Q: A phenylalanine flanked by an arginine and a serine marks this site on a winged helix-turn-helix transcriptional regulator from Salinigranum. How does an 84-residue minibinder meet it?

Target sequence: MTLDTDQQAAWHDLADVLGAKYAPHVLFALDADDRRFSNLRRELDVTSSTLSRRLDALSCRGLVSRRVAATSPPTTWYTLTDAGRDVVAALSTIDDRARVVPCGDGTCAHLSSPASLDCCD

Starting binder: MTLKEVLKQMLELFEEYAKDDNSEEVKKMIKLGKKLLKKDDLTLKDVKKYASAMFKFGEETNSNAAFNAFDLAWELIEKYEKEQ

Backbone model:
Amino acid sequence: MTLDTDQQAAWHDLADVLGAKYAPHVLFALDADDRRFSNLRRELDVTSSTLSRRLDALSCRGLVSRRVAATSPPTTWYTLTDAGRDVVAALSTIDDRARVVPCGDGTCAHLSSPASLDCCD
Amino acid sequence: MTLKEVLKQMLELFEEYAKDDNSEEVKKMIKLGKKLLKKDDLTLKDVKKYASAMFKFGEETNSNAAFNAFDLAWELIEKYEKEQ
Repeated sequence: MTLDTDQQAAWHDLADVLGAKYAPHVLFALDADDRRFSNLRRELDVTSSTLSRRLDALSCRGLVSRRVAATSPPTTWYTLTDAGRDVVAALSTIDDRARVVPCGDGTCAHLSSPASLDCCD
Repeated sequence: MTLKEVLKQMLELFEEYAKDDNSEEVKKMIKLGKKLLKKDDLTLKDVKKYASAMFKFGEETNSNAAFNAFDLAWELIEKYEKEQ
């Protein structure tokens, strides 16, 4: 498969948003069910400021949306967009099959040189 | 947890999110919250009114930070009420 210029830009954008700390975790949590901010904060054990920034990034990039339920008081819910669901489906395929070798467990020995640099630095 | 602690947590979330935002709308919300924190006779009604203002601010500006602060504040308000 060969990527054209527009596809390359799209993949760069996706990599930027998914590479942020907790971004995939938020997406997987929302795949299970719609969530309130406080639900996500407890479930992911993440600071409020970090979670707020992740939700902003995911919303800005069109993977997550916010809705307001007409309750008393009003409640705000986060949900996956159609694009967000497609991304999670793709990520789920990876999670089942491939495991990235963790840094520092010795399997980085695939490098032919025991250089002064760690393979993960 | 006290009412001042609830309000302080709500304000801290909003301040951290908005720390590089100099818009007048953000400044007004922060100023209001700080004024309430200095009130000697802070009431649950005061805290609920600020939470409602935060929700309305979120609606007017489409601000996730305001909605997130409201959700956190209301959860803490409910916990406070349960403990009373």

A: Mostly through its fourth helix, which lies across the target's F37, neighbouring helices and strands, and a loop bearing P73 and P74. Every structure and effect on binding described here comes from computation, not experiment. Each design is compared with the baseline, the best design so far.

Q: If the binder's N68, in helix 4, becomes valine, is the predicted binding stronger or weaker?

A: Much weaker. N68 rests against the target's F37 and hydrogen-bonds to S52 and Y78. With N68V, no reliable bound arrangement emerges. Valine cannot bond to those hydroxyls, which probably explains the loss, so N68 stays.

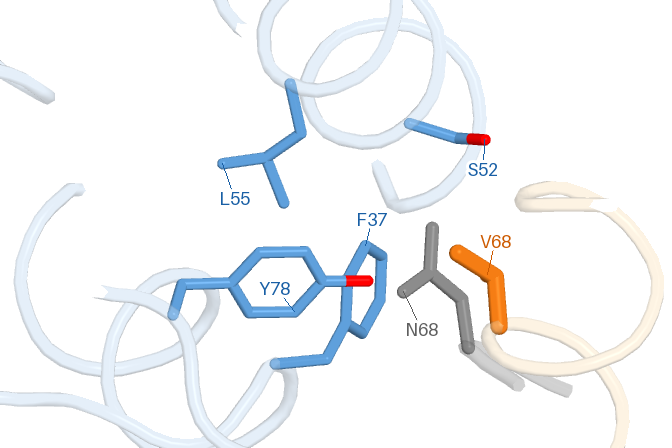
N68V near the target's F37, S52, L55 and Y78, with the old side chain gray, the new one orange and target residues blue. In every panel, a dashed line is a polar contact in that particular model; some don't hold up in repeat predictions, and the text doesn't count them.

Q: What is the predicted consequence of F70Y, further along that helix?

A: Improvement. The binder's F70 lies against the target's P73 and P74. Tyrosine keeps the P74 contact and adds a hydrogen bond to that proline's backbone, so its hydroxyl seems to anchor the ring to the loop. F70Y enters the baseline.

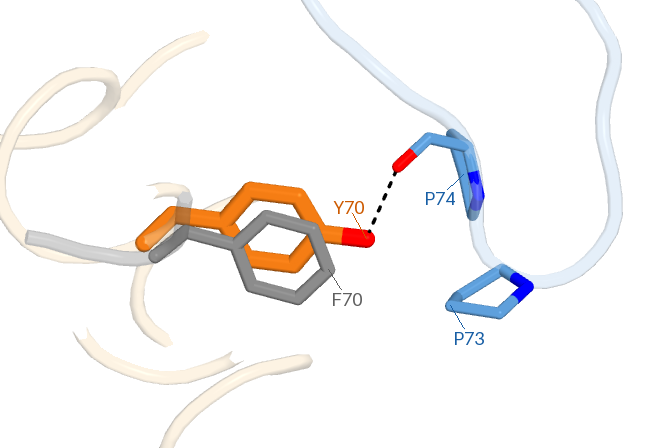
F70Y beside the target's P73 and P74.

Q: Does E75D, also in helix 4, make the modelled association less stable?

A: No, more stable. Both acids touch the target's S38 and form salt bridges with R41 and R42, while the binder's N68 gains contact with the target's Y78. The shorter side chain may hold the same charge pairing with less flexibility to give up. E75D is carried forward too.

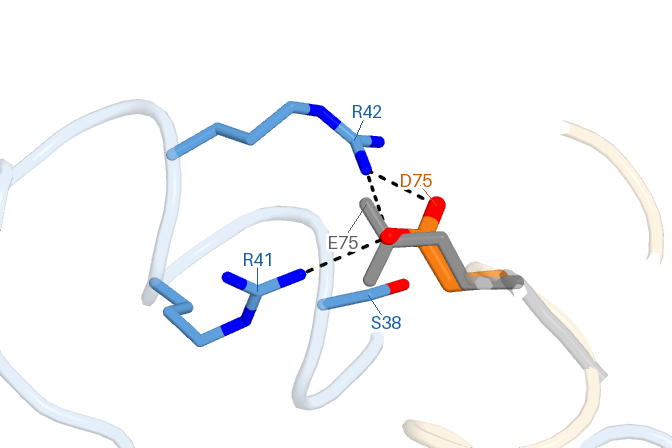
E75D with the target's S38, R41 and R42.

Q: Would Y17L, in helix 1, give a stronger or weaker predicted binder?

A: Neither; it is comparable. The binder's Y17 has no consistent partner in this baseline, whereas leucine reaches the target's S48. The binder's L72 gains contact with F37 and S38, but its L13 leaves F37 and S48 and its E16 loses a salt bridge to R53. These shifts may cancel, and Y17 stays.

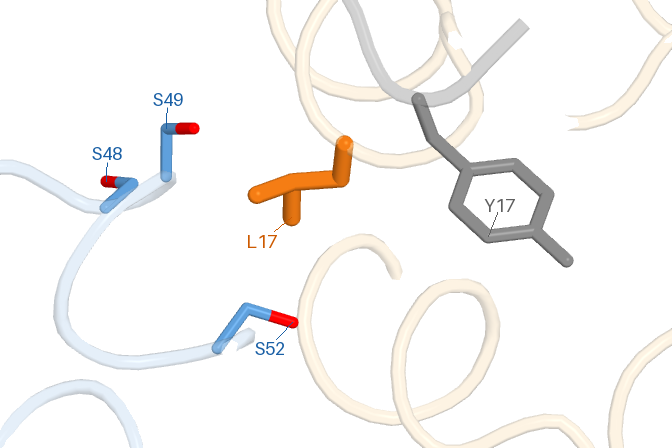
Y17L near the target's S48, S49 and S52, with the old binder overlaid on the new pose.

Q: How would you sum up the computed effect of D75N?

A: A steep decline. Asparagine hydrogen-bonds to the target's S38 but gives up the salt bridges to R41 and R42, and the binder's L13 slips off F37. Since the two side chains are nearly the same size, the negative charge looks like what matters. D75 remains.

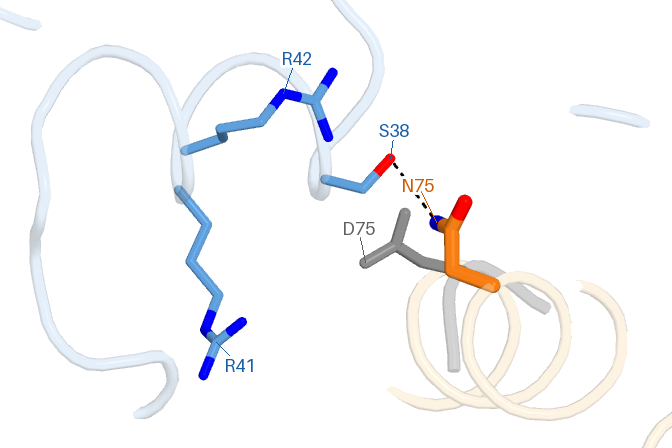
D75N with the target's S38, R41 and R42.

Q: Is the predicted complex less stable with Y70K?

A: Yes, less stable. Lysine still hydrogen-bonds to the backbone of the target's P74 but no longer nestles against the proline ring, and a new contact between the binder's L72 and the target's R41 does not compensate. Tyrosine, which stays, apparently earns its place by supplying both a flat surface and a hydrogen bond.

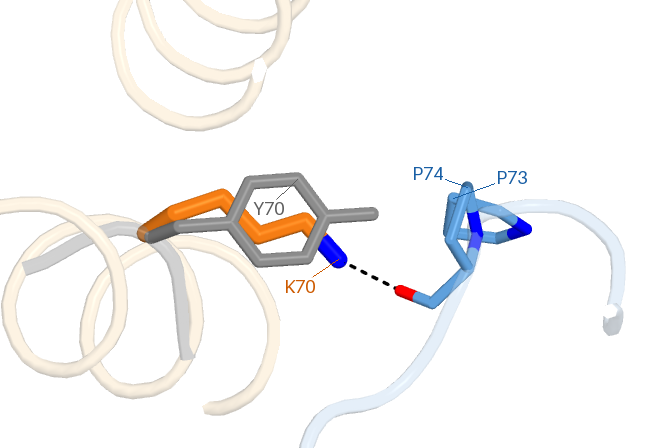
Y70K beside the target's P73 and P74.

Q: Should we expect stronger or weaker binding from N64D, near the start of helix 4?

A: Weaker. The binder's N64 hydrogen-bonds to the target's D56, S59 and R66 and leans on Y78. Aspartate forms a salt bridge with R66 but puts a negative charge close to D56, and the binder's N68 loses its snug fit against Y78. Repulsion and lost hydrogen bonds probably outweigh the salt bridge, so N64 is kept.

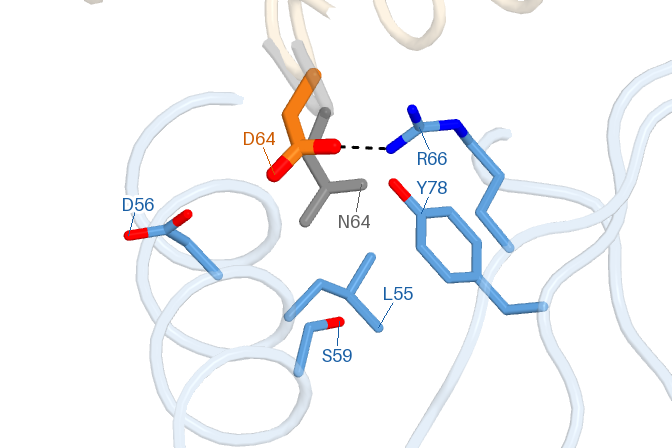
N64D among the target's L55, D56, S59, R66 and Y78.

Q: What change in predicted binding follows from D20Q, in helix 1?

A: Essentially none. The binder's D20 only grazes the target's R53, and glutamine finds no lasting partner. The position seems too peripheral for this charge to count, and the baseline is unchanged.

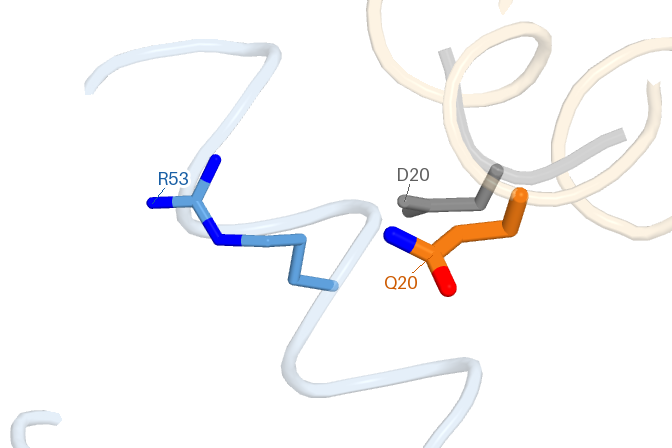
D20Q near the target's R53.

Q: Does L72I, in helix 4, destabilize the modelled complex?

A: Yes. The binder's L72 just brushes the target's F37, R41 and S48, while isoleucine presses more firmly on F37 and R41. The contacts do not explain the decline, though a side chain that branches next to the backbone generally suits a helix less well. L72 stays.

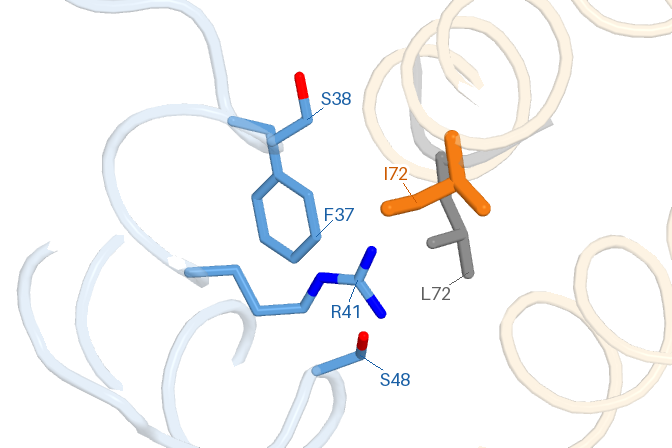
L72I with the target's F37, S38, R41 and S48.

Q: With L72F, is the binder predicted to be stronger or weaker?

A: Weaker. Phenylalanine also turns leucine's light touch into fuller contact with the target's F37 and R41. It lacks isoleucine's early branch, so branching cannot account for both results. More contact here does not bring a better prediction, and leucine is retained.

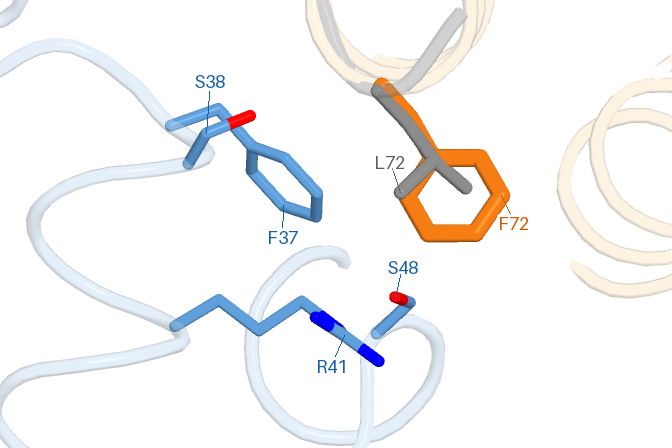
L72F with the target's F37, S38, R41 and S48.

Q: What verdict describes the predicted effect of W74L, in helix 4?

A: Improvement. Tryptophan and leucine both lie against the target's P73, so the contacts offer no clear reason. Leucine may provide enough nonpolar surface for the proline with less bulk to accommodate. W74L joins F70Y and E75D in the baseline.

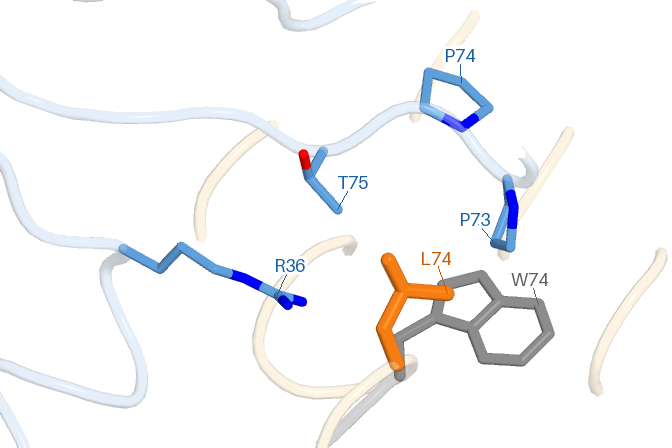
W74L near the target's R36, P73, P74 and T75.

Q: Does N68K make the computed association less stable?

A: Yes, far less. Lysine touches the target's F37, hydrogen-bonds to S52 and even forms a salt bridge with D56. However, it abandons Y78, and the binder's N64 loses its hydrogen bond to that tyrosine as well. A long, positive side chain seems a poor fit where asparagine links S52 and Y78, so N68 remains.

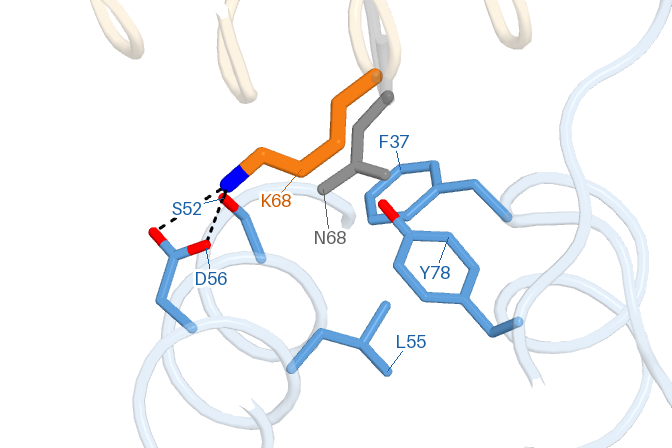
N68K among the target's F37, S52, L55, D56 and Y78.

Q: Is D71W, midway along helix 4, expected to strengthen or weaken binding?

A: To weaken it greatly. The binder's D71 sits against the target's R36 and F37, forms a salt bridge with R36, and hydrogen-bonds to both the side chain and backbone of S38. With tryptophan, the binder has no dependable predicted placement. Lost charge, lost hydrogen bonds and added bulk could all contribute. D71 stays.

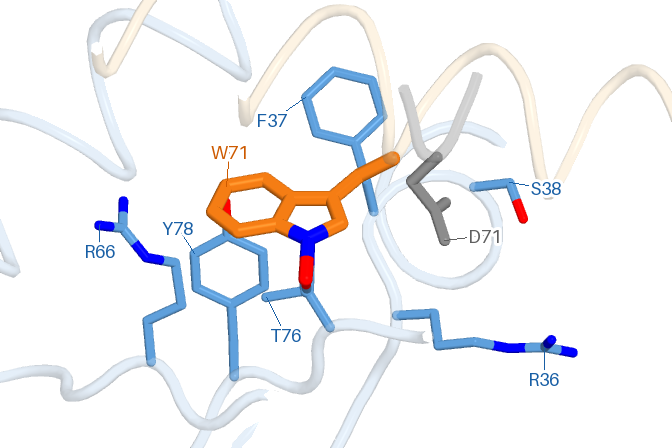
D71W with the target's R36, F37, S38, R66, T76 and Y78.

Q: Briefly, what is the modelled consequence of A65P, early in helix 4?

A: None to speak of. Alanine skims the target's S52, and proline skims S52 and D56. The binder's Y17 gains contact with S52 and R53, including a hydrogen bond to R53's backbone, without net benefit. Proline is often tolerated in a helix's first turn, which may apply here. The baseline keeps A65.

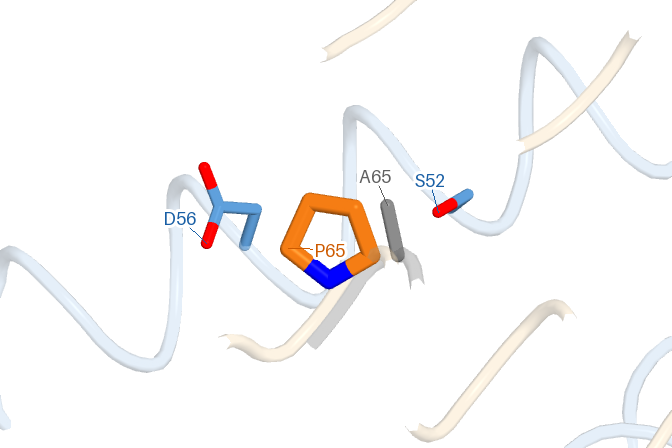
A65P near the target's S52 and D56.

Q: Does N64F lower the predicted stability of the complex?

A: Yes. Phenylalanine lies against the target's D56, S59 and R66 but cannot make asparagine's hydrogen bonds to them or to Y78. The binder's N68 also loosens against Y78, while its Y17 picks up the target's S49 and S52. As with aspartate, the result suggests that this polar patch suits an amide, which both donates and accepts hydrogen bonds. N64 stays.

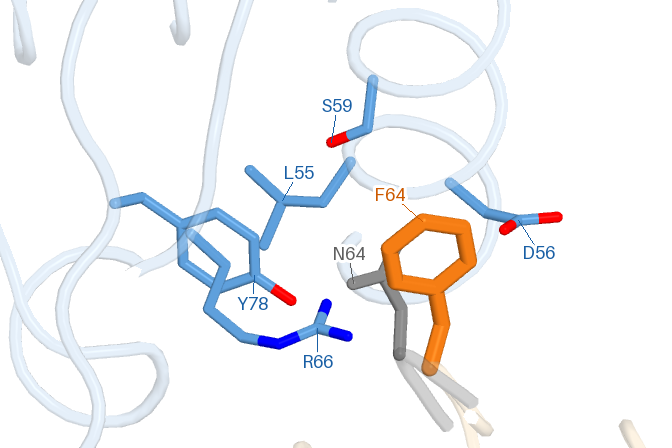
N64F among the target's L55, D56, S59, R66 and Y78.

Q: Would you call L72E a stronger or weaker binder in the predictions?

A: Weaker. In this baseline the binder's L72 rests on the target's R41. Glutamate forms a salt bridge there and also touches F37 and S38, but the binder's L13 loses F37 and S48, and its N64 loses the bond to Y78. Every replacement tried at 72 adds local contact yet fares worse, perhaps because leucine, which is kept, best supports the binder's overall seating.

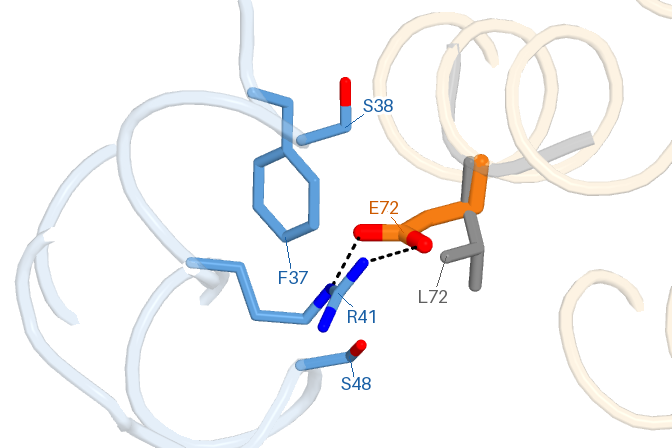
L72E with the target's F37, S38, R41 and S48.

Q: In short, what does F67Y, in helix 4, do to predicted binding?

A: Next to nothing. The binder's F67 lies on the target's R66 and T76, and tyrosine keeps these while also reaching V68. Its hydroxyl gains no hydrogen bond, unlike the one at position 70, so the ring probably does the work either way. F67 is retained.

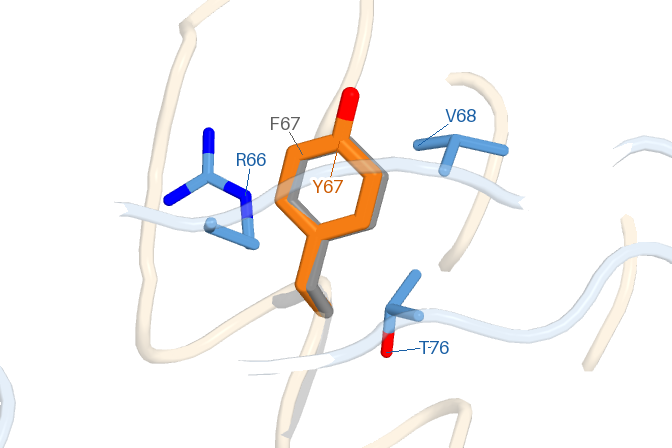
F67Y against the target's R66, V68 and T76.

Q: Is the modelled association less stable with N68D?

A: No, stability is about the same. Like asparagine, aspartate fits against the target's F37 and Y78 and hydrogen-bonds to S52 and Y78, although the binder's N64 loses its own bond to Y78. Set beside valine and lysine, this suggests the position needs a short side chain that can bond to both hydroxyls. N68 stays.

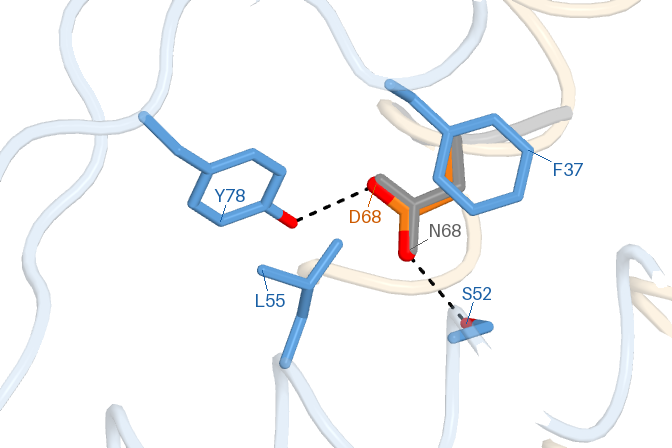
N68D among the target's F37, S52, L55 and Y78.

Q: Does A65Q come out as a stronger or weaker predicted binder?

A: Neither. Alanine has only glancing contact with the target's S52, as glutamine does with S52 and D56, and the binder's N64 loses its hydrogen bond to Y78. Together with the proline result, this points to a tolerant edge position. A65 stays.

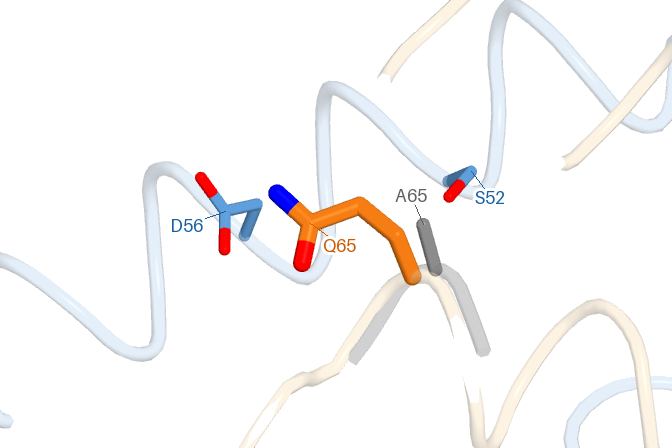
A65Q near the target's S52 and D56.

Q: Which design is best overall?

A: The one carrying F70Y, E75D and W74L. It is predicted to bind far better than the starting design, and its interface is modelled with confidence.

Final binder: MTLKEVLKQMLELFEEYAKDDNSEEVKKMIKLGKKLLKKDDLTLKDVKKYASAMFKFGEETNSNAAFNAYDLALDLIEKYEKEQ

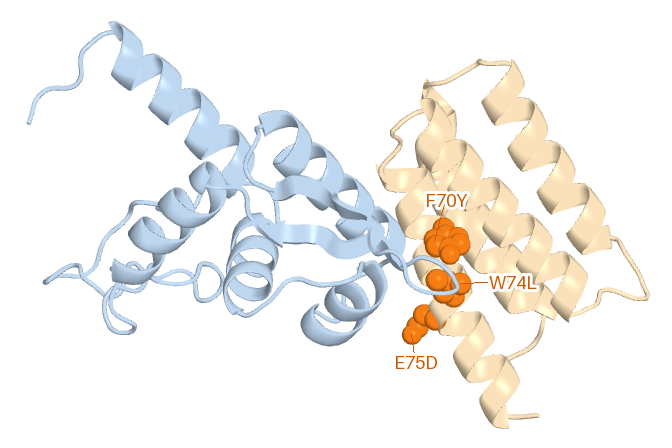
The whole final complex, with the target pale blue, the binder pale orange and side chains that differ from the start as orange spheres.

Q: What does this target want from a binder?

A: The predictions favor a helix with short polar side chains closely matched to their partners. On the binder, that means asparagine at 64 for the target's D56, S59, R66 and Y78, and asparagine or aspartate at 68, between S52 and Y78 and against F37. They favor aspartate at 71 for R36 and S38, and at 75 for the R41 and R42 patch, where glutamate does less well.

Around this core, they favor tyrosine at binder position 70 to cover and bond to the target's P74, leucine at 74 against P73, leucine at 72 beside R41, and either phenylalanine or tyrosine at 67 over R66 and T76. The binder's L13, F55 and N62 also contact the target but are untested, while its positions 17, 20 and 65 tolerate the substitutions tried.

The predictions argue against removing the charge at 75, putting an acid at 64 beside the target's D56, replacing the polar side chains at 64, 68 or 71 with hydrophobic ones, or placing lysine at 68 or 70. A new salt bridge or extra contact is not enough on its own: the favored designs preserve the hydrogen bonds and charge pairs at the centre of the site.